User: The target is a DUF4168 domain-containing protein from Salibacter: MIVPKKTLGTLFVSLLVAGTSYGQLDRQHQQQRQQQQQQQQKRMQMPQQRQAPDIDVSDAEFAKFADAFQEVQSINGEAQEDMKGVIQENGMKTKRFTQIQKAKRNPQQSANVTPAEKKKMTKINGELKSVRKDAEKEMRAKIEEVGLTPKRYQEIMMAVRQDPEMQQKLKSMMISEG

The starting minibinder is: DDELEELVRFSLLIVLRVLDEEDDDDDDDDDDEDARFWAFNNINIAYFIVSFLGNPELLSEVDKVFRLYLSSARRRR

Structure prediction before any mutation:
Amino acid sequence: MIVPKKTLGTLFVSLLVAGTSYGQLDRQHQQQRQQQQQQQQKRMQMPQQRQAPDIDVSDAEFAKFADAFQEVQSINGEAQEDMKGVIQENGMKTKRFTQIQKAKRNPQQSANVTPAEKKKMTKINGELKSVRKDAEKEMRAKIEEVGLTPKRYQEIMMAVRQDPEMQQKLKSMMISEG
Amino acid sequence: DDELEELVRFSLLIVLRVLDEEDDDDDDDDDDEDARFWAFNNINIAYFIVSFLGNPELLSEVDKVFRLYLSSARRRR
Repeated sequence: MIVPKKTLGTLFVSLLVAGTSYGQLDRQHQQQRQQQQQQQQKRMQMPQQRQAPDIDVSDAEFAKFADAFQEVQSINGEAQEDMKGVIQENGMKTKRFTQIQKAKRNPQQSANVTPAEKKKMTKINGELKSVRKDAEKEMRAKIEEVGLTPKRYQEIMMAVRQDPEMQQKLKSMMISEG
Repeated sequence: DDELEELVRFSLLIVLRVLDEEDDDDDDDDDDEDARFWAFNNINIAYFIVSFLGNPELLSEVDKVFRLYLSSARRRR
């Protein structure tokens, strides 16, 4: 199921990102005002932070989160090694795989993908999906083992991203092996 | 370390591929939810690694991918 439609889908995503890049192709006299508007928009983009005030995380719950995070990190590392193995076992260098994938997201870049490489990409993509699905199931299982729902785990992670004190607490627990 | 940076860049590439597949695939909604959960975990692990490295360019790339992840969720609502 290799369809040029994925290139068109990548183009739509790129347009959305470009629109959010504070959007102006032309740096006329508006650049100074856009810099000020960009700072306001970054503060307005923090509605996620405003939507997170309902998250109260006790020390006990945060310890569960840290344990789960360590397991999720370990599963992710194993999955990445498996993915690189999938690419290499199918006769493609990781650098070439990367080049082909970047070209799909940027139609101006030509990767000159051969028919043989297209067959390899189809098989690689199917196997990568299988590796991802297995890893995702393991992550959910480990999160639930520590007593968190995947939704609660995600809520706590969002809070950590927005709170430097929680970030430092997580780092110290990871370093101290605690 | 160059090894950790390459790992982060590979992870981001795979996440972007997953987000692109959401647009083109005829998969059911359950598969999209699982793919998004995996992507969430990958992005946030990358964020944690890059914050240890102190690489602001790479941190900006991670944040860009996360913003894309969030905007794709809005399209599905």

Where do they meet?

Model: The binder's first helix lies against target Met83, Phe97 and Gln101. Its second runs past target Glu136, Met139 and Phe69, and its third reaches target Arg161. Every structure here is computed, and every binding outcome is inferred from those structures rather than measured.

User: Binder Leu13 touches target Phe97, Thr98 and Gln101, while binder Phe37 rests on a patch including Ile143 and Pro150. What do L13S and F37D do?

Model: They are predicted to diminish binding sharply. The pose shifts, Ser13 keeps only Thr98, and Asp37 merely grazes target Gln154. Small polar side chains probably cannot replace the lost hydrophobic packing. The start remains the incumbent, the best design so far, on which each variant is built.

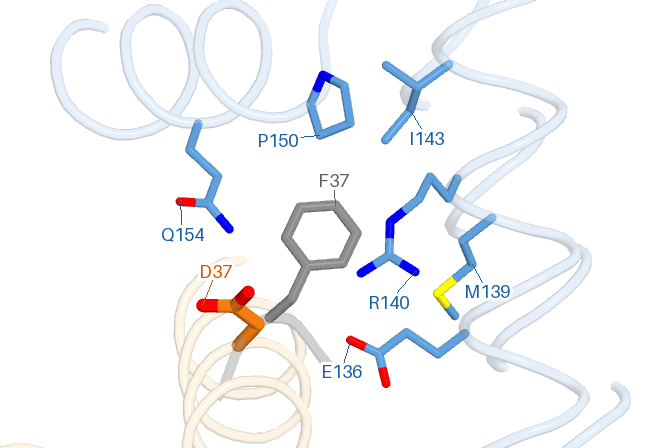
F37D near target Ile143, Pro150 and Gln154, with the old side chain gray, the new one orange and target residues blue. Dashes in these pictures mark polar contacts in a single prediction; the discussion ignores those that don't recur across predictions.

User: What about F10Y with L13A? Binder Phe10 contacts target Met83, Lys84, Ile87 and Thr94, and Leu13 covers the Phe97 patch.

Model: This variant underperforms in silico. Tyr10 hydrogen-bonds to the Lys84 backbone but leaves Met83 and Thr94, and Ala13 reaches only target Thr98. The hydroxyl may draw the ring out of its hydrophobic seat.

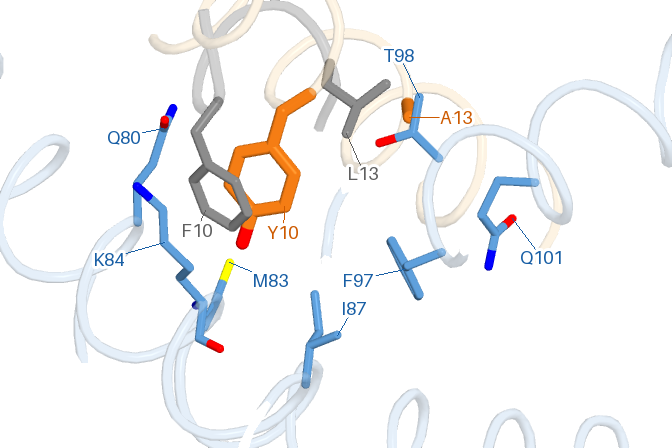
F10Y and L13A beside target Met83, Lys84 and Thr98.

User: And L7G with F10A? Binder Leu7 leans on target Gln80, next to the patch under Phe10.

Model: The pair is predicted to diminish binding. Neither new residue holds a steady contact, and the binder shifts. Stripping both side chains likely unmoors the first helix.

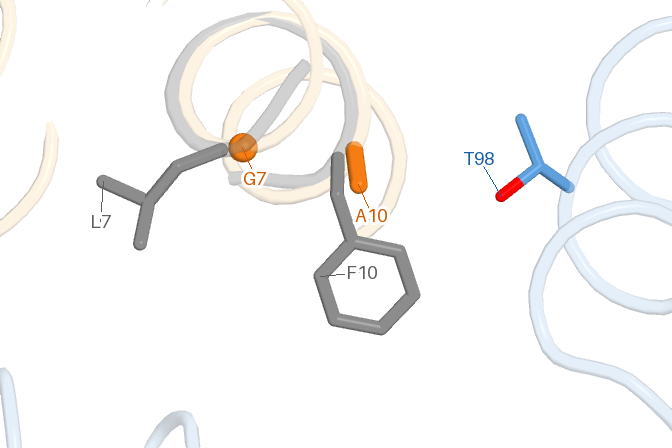
L7G and F10A near target Thr98, with the old binder superimposed on the new pose.

User: Binder Asp34 pairs with target Arg140 but sits near acidic Glu136. Binder Trp38 touches Met83, Arg132, Glu136 and Met139. How do D34A and W38Y fare?

Model: The variant outperforms the start in silico and becomes the incumbent. Ala34 rests on Glu136, while Tyr38 keeps tryptophan's partners, adds target Ala135 and hydrogen-bonds to Asn76. Relief of charge repulsion, a better-fitting ring or both could be responsible.

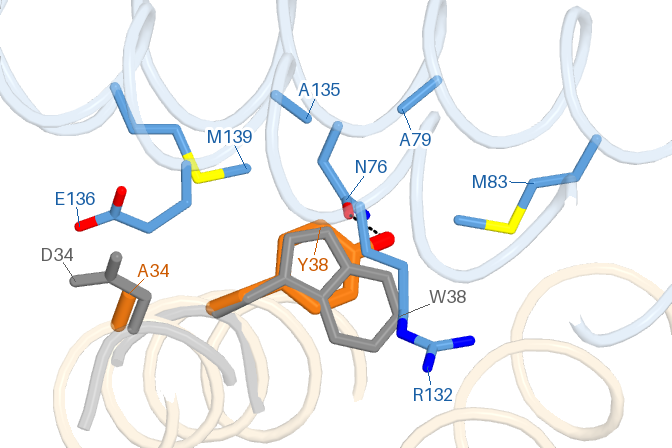
D34A and W38Y among target Asn76, Arg132 and Glu136.

User: Consider I14M, R17N, Y38W and N41P. On the target, Ile14 touches Met83 and Arg132, Arg17 touches Asn125, Tyr38 bonds to Asn76, and Asn41 meets Val72 and Met139.

Model: In silico, this set underperforms by a wide margin. Met14 and Asn17 gain contacts, but Trp38 loses the Asn76 bond and Pro41 only brushes Val72. Proline lacks the backbone hydrogen a helix needs, so it plausibly distorts the second helix.

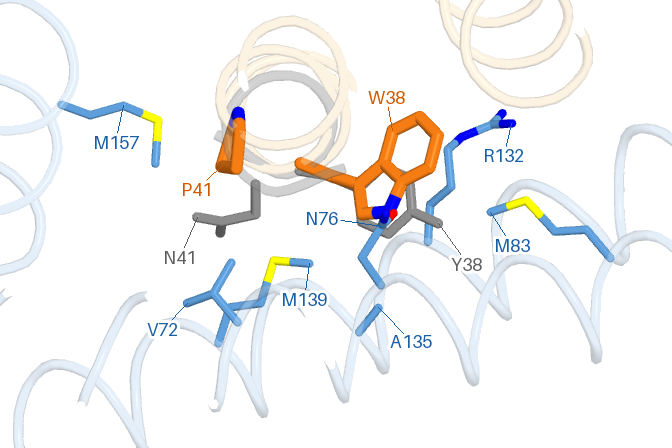
Y38W and N41P facing target Val72, Asn76 and Met139.

User: What of S11T, E21P, Y38L and F48W? Binder Ser11 bonds to target Gln80, Glu21 pairs with Arg132, Tyr38 bonds to Asn76, and Phe48 lies against Phe69 and Leu170.

Model: Together they are predicted to diminish binding greatly. Thr11 keeps its bond and Trp48 stays on Phe69, but Pro21 loses the salt bridge and Leu38 retains only target Arg132 and Met139. Another proline within a helix is a likely culprit, though it is not tested alone.

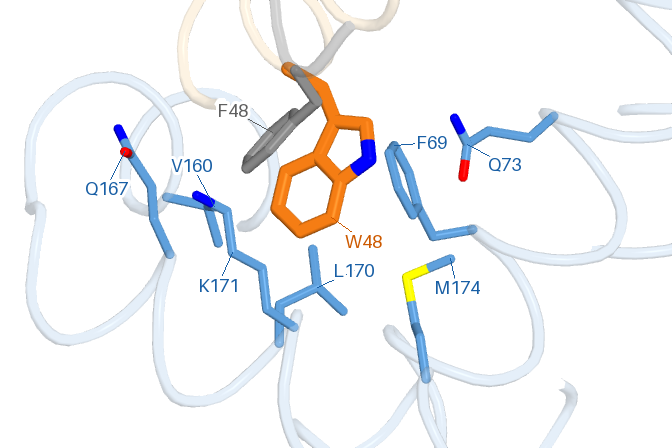
F48W beside target Phe69, Leu170 and Met174.

User: How about L7Q, L13A, Y47F and D63N? Binder Leu7 touches target Gln80, Leu13 covers Phe97, Thr98 and Gln101, and both Tyr47 and Asp63 engage Arg161.

Model: These replacements are predicted to boost binding, and all pass into the new incumbent. Gln7 skims Gln80, Ala13 keeps Thr98 and Gln101, Phe47 stays on Arg161, and Asn63 swaps a salt bridge for a hydrogen bond. Binder Glu6 gains a salt bridge to target Lys95, which may help, but the contacts single out no replacement.

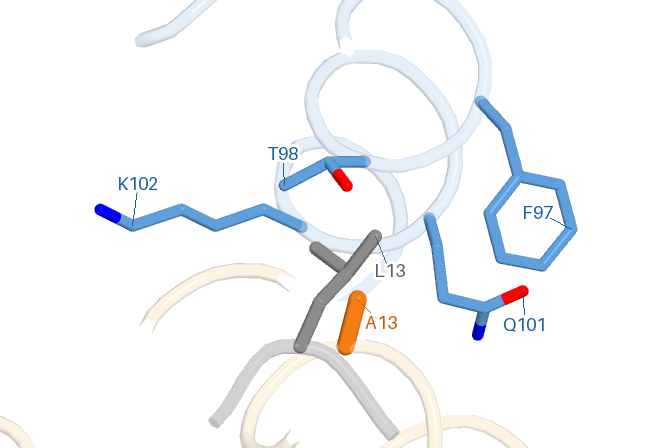
L13A against target Phe97, Thr98 and Gln101.

User: Binder Arg9 sits near target Lys102, Glu21 pairs with Arg132, Ile45 touches Val72, Gln73 and Asn76, and Phe48 contacts Phe69 and Leu170. What follows from R9E, E21R, I45M and F48Y?

Model: Predicted binding is about the same, so the incumbent stays. Glu9 gains a salt bridge to Lys102 while Arg21 faces a like charge in Arg132, effects that may cancel. Met45 reaches target Phe12, and Tyr48 touches Leu16 and Phe69.

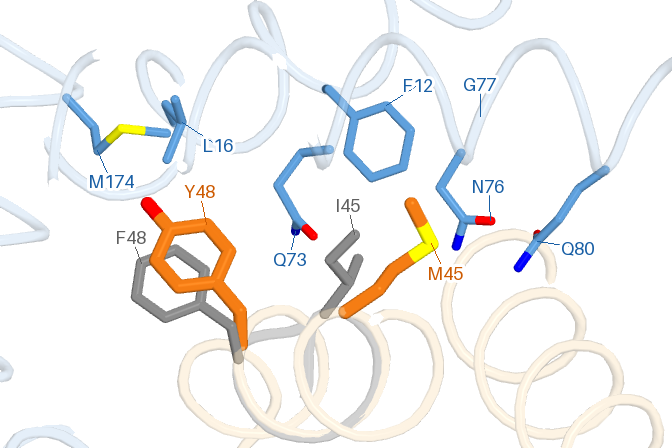
I45M and F48Y near target Phe12, Leu16 and Gln73.

User: And F10Y, I14F, N41L and I45L? Binder Phe10 and Ile14 share target Met83 and Phe97, while Asn41 and Ile45 share Val72.

Model: That combination underperforms in silico. Phe14, Leu41 and Leu45 all broaden their contacts, but Tyr10 leaves Met83 and Phe97 and hydrogen-bonds to target Thr94. Extra packing elsewhere apparently fails to make up for the displaced ring.

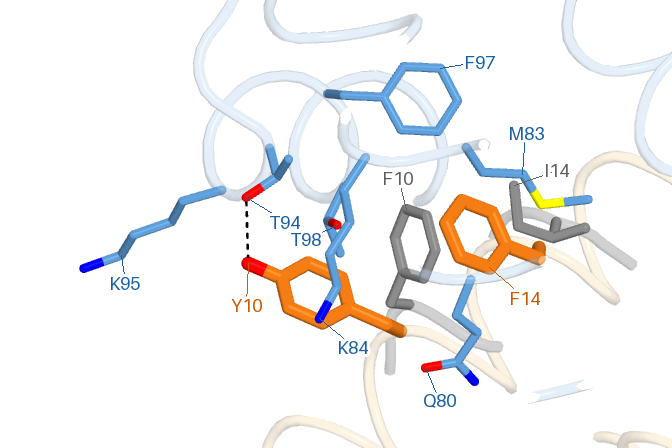
F10Y and I14F around target Met83, Thr94 and Phe97.

User: Binder Asp27 is in a loop with no steady partner, and Ile45 touches target Val72, Gln73 and Asn76. Do D27R and I45V matter?

Model: The variant is level with the incumbent in silico and is not kept. Arg27 stays free, and Val45 meets target Phe69 and Gln73, suggesting that a smaller hydrophobic side chain suffices.

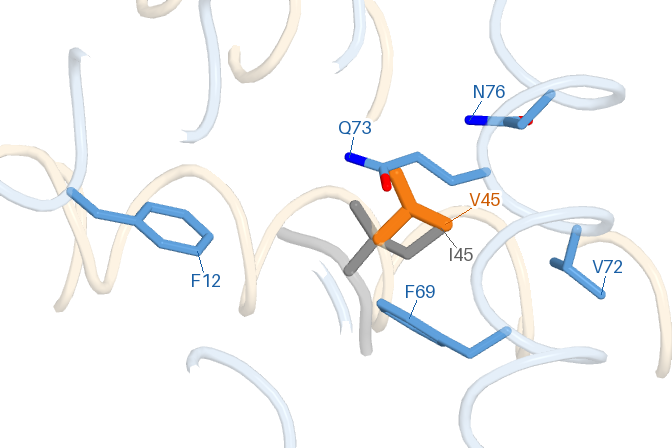
I45V beside target Phe69, Val72 and Gln73.

User: Take E21D, Y38F, F48L and S51D. Binder Glu21 pairs with target Arg132, Tyr38 bonds to Asn76, Phe48 sits on Phe69, and Ser51 has no steady contact.

Model: Predicted binding hardly moves, and the incumbent stands. Asp21 preserves the salt bridge, Leu48 stays on Phe69, and Asp51 pairs with target Lys171. Phe38 gives up the Asn76 bond but gains Ala79 and Met83, so the hydroxyl seems dispensable here.

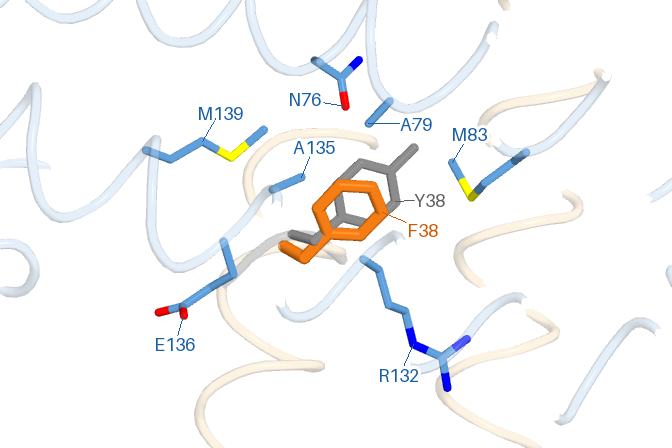
Y38F among target Asn76, Ala79 and Met83.

User: What about R9I, L19E, D20S and A34G? Binder Arg9 is near target Lys102, Leu19 grazes Arg105, Asp20 bonds to Gln101 and Arg105, and Ala34 touches Glu136.

Model: They are predicted to diminish binding. Glu19 and Ser20 find no steady partner, Ile9 and Gly34 make only glancing contact, and binder Asp23 also loses its salt bridge to Arg105. Releasing that arginine is a likely cost, and glycine may loosen the second helix.

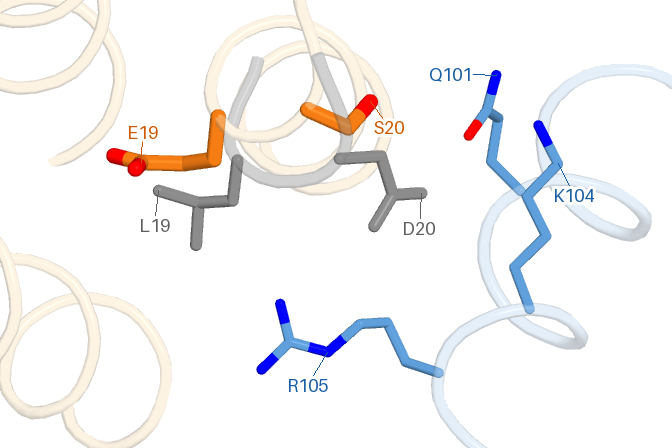
L19E and D20S near target Gln101, Lys104 and Arg105.

User: And R9T, R17Q, A34S and I43V? Binder Arg9 neighbors target Lys102, Arg17 touches Gln101 and Asn125 near Lys104, Ala34 meets Glu136, and Ile43 brushes Arg161.

Model: It is a draw in silico, leaving the incumbent in place. Gln17 hydrogen-bonds to target Asn125 and Arg132, and Ser34 to Glu136, while Thr9 and Val43 touch little or nothing. The new bonds may only repay the cost of displacing water.

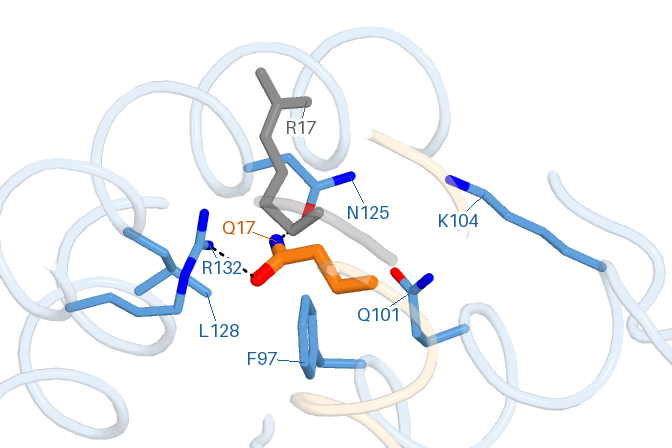
R17Q beside target Gln101, Asn125 and Arg132.

User: Binder Phe48 contacts target Phe12, Phe69, Leu170 and Met174, while Ser51 is unengaged. What happens with F48L and S51Q?

Model: No clear change in binding is predicted, and neither is kept. Leu48 settles against target Phe69, Met157 and Gln167, and Gln51 skims Gln167. This patch apparently accepts a hydrophobic side chain without a ring.

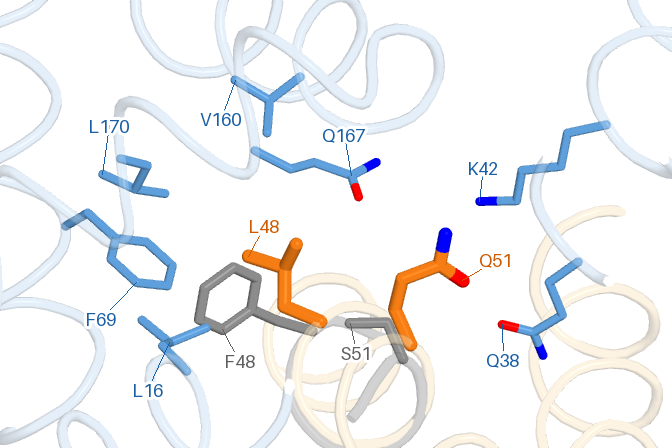
F48L and S51Q near target Phe69, Gln167 and Leu170.

User: Consider F10L, Y38N, F52Y and V62A. Binder Phe10 fills the target's Met83 patch, Tyr38 spans Asn76 and Met139, Phe52 touches Leu16 and Lys171, and Val62 has no steady partner.

Model: The variant roughly matches the incumbent in silico without replacing it. Leu10 keeps much of the patch, Asn38 bonds to the backbone of target Arg132, Tyr52 moves to Leu15, and Ala62 stays free. Leucine probably preserves enough hydrophobic packing, but the contacts do not explain why losing the ring at 38 is tolerated.

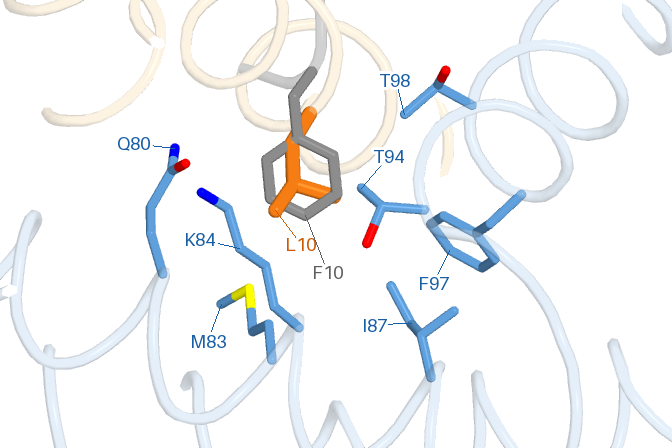
F10L among target Lys84, Thr94 and Phe97.

User: How do E3Q, E6K, E21Q and Y38K fare? Binder Glu3 is unengaged, Glu6 pairs with target Lys95, Glu21 pairs with Arg132, and Tyr38 bonds to Asn76.

Model: This variant underperforms severely in silico. Gln3 stays free and Lys38 still bonds to Asn76, but both salt bridges vanish. Shifting the binder toward positive charge probably suits this lysine- and arginine-rich surface poorly.

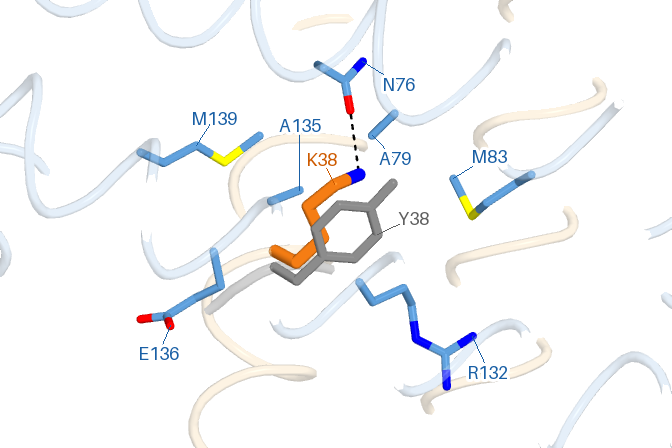
Y38K beside target Asn76, Arg132 and Met139.

User: What about F10W with I45V? Binder Phe10's partners include target Met83, Ile87 and Phe97, and Ile45 touches Val72, Gln73 and Asn76.

Model: The pair is predicted to diminish binding. Trp10 loses Met83, Val45 meets target Phe69 and Gln73, and binder Glu6 parts from Lys95. Since I45V is tolerated alongside D27R, the bulkier tryptophan is the likelier cause.

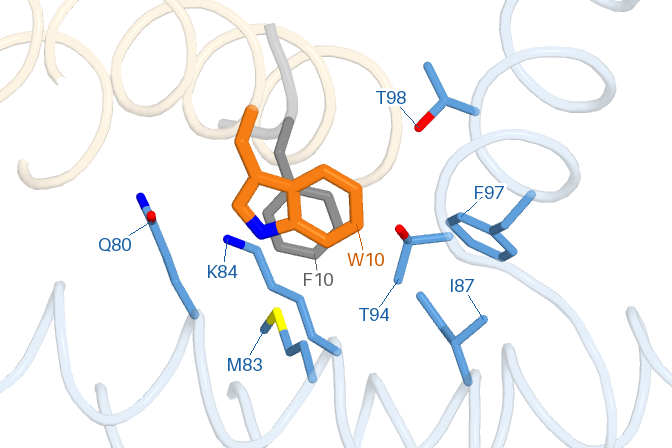
F10W among target Met83, Ile87 and Phe97.

User: Which design comes out best?

Model: The incumbent carrying L7Q, L13A, D34A, W38Y, Y47F and D63N. It outperforms the start in silico, with a confidently predicted interface.

Its sequence is: DDELEEQVRFSLAIVLRVLDEEDDDDDDDDDDEAARFYAFNNINIAFFIVSFLGNPELLSEVNKVFRLYLSSARRRR

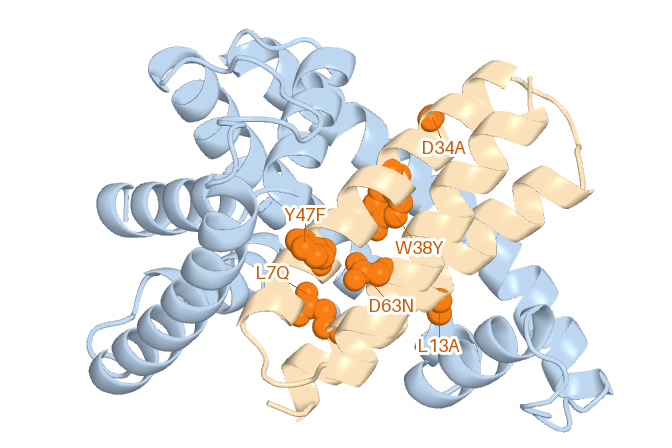
The final complex, with the target pale blue, the binder pale orange and side chains that differ from the start as orange spheres.

User: What does this target want from a binder?

Model: Because the replacements come in groups, these preferences are inferences. The predictions favor hydrophobic anchors on two helices: binder Phe10 against target Met83, Ile87 and Phe97, and binder Phe37 against Ile143 and Pro150. Leucine is tolerated at 10, whereas variants with alanine, tyrosine or tryptophan there underperform. Binder positions 45 and 48 accept several largely hydrophobic side chains around target Phe69. Alanine at 34 with tyrosine at 38 is favored near target Glu136 and Asn76, although 38 also tolerates phenylalanine or asparagine.

Around the anchors, the predictions favor acidic binder residues facing basic target ones: Glu6 with Lys95, Asp20 and Asp23 with Arg105, and, less strictly, Glu21 with Arg132. They disfavor removing several of those acids at once, putting a charge in place of Phe37, and placing proline within the contacting helices.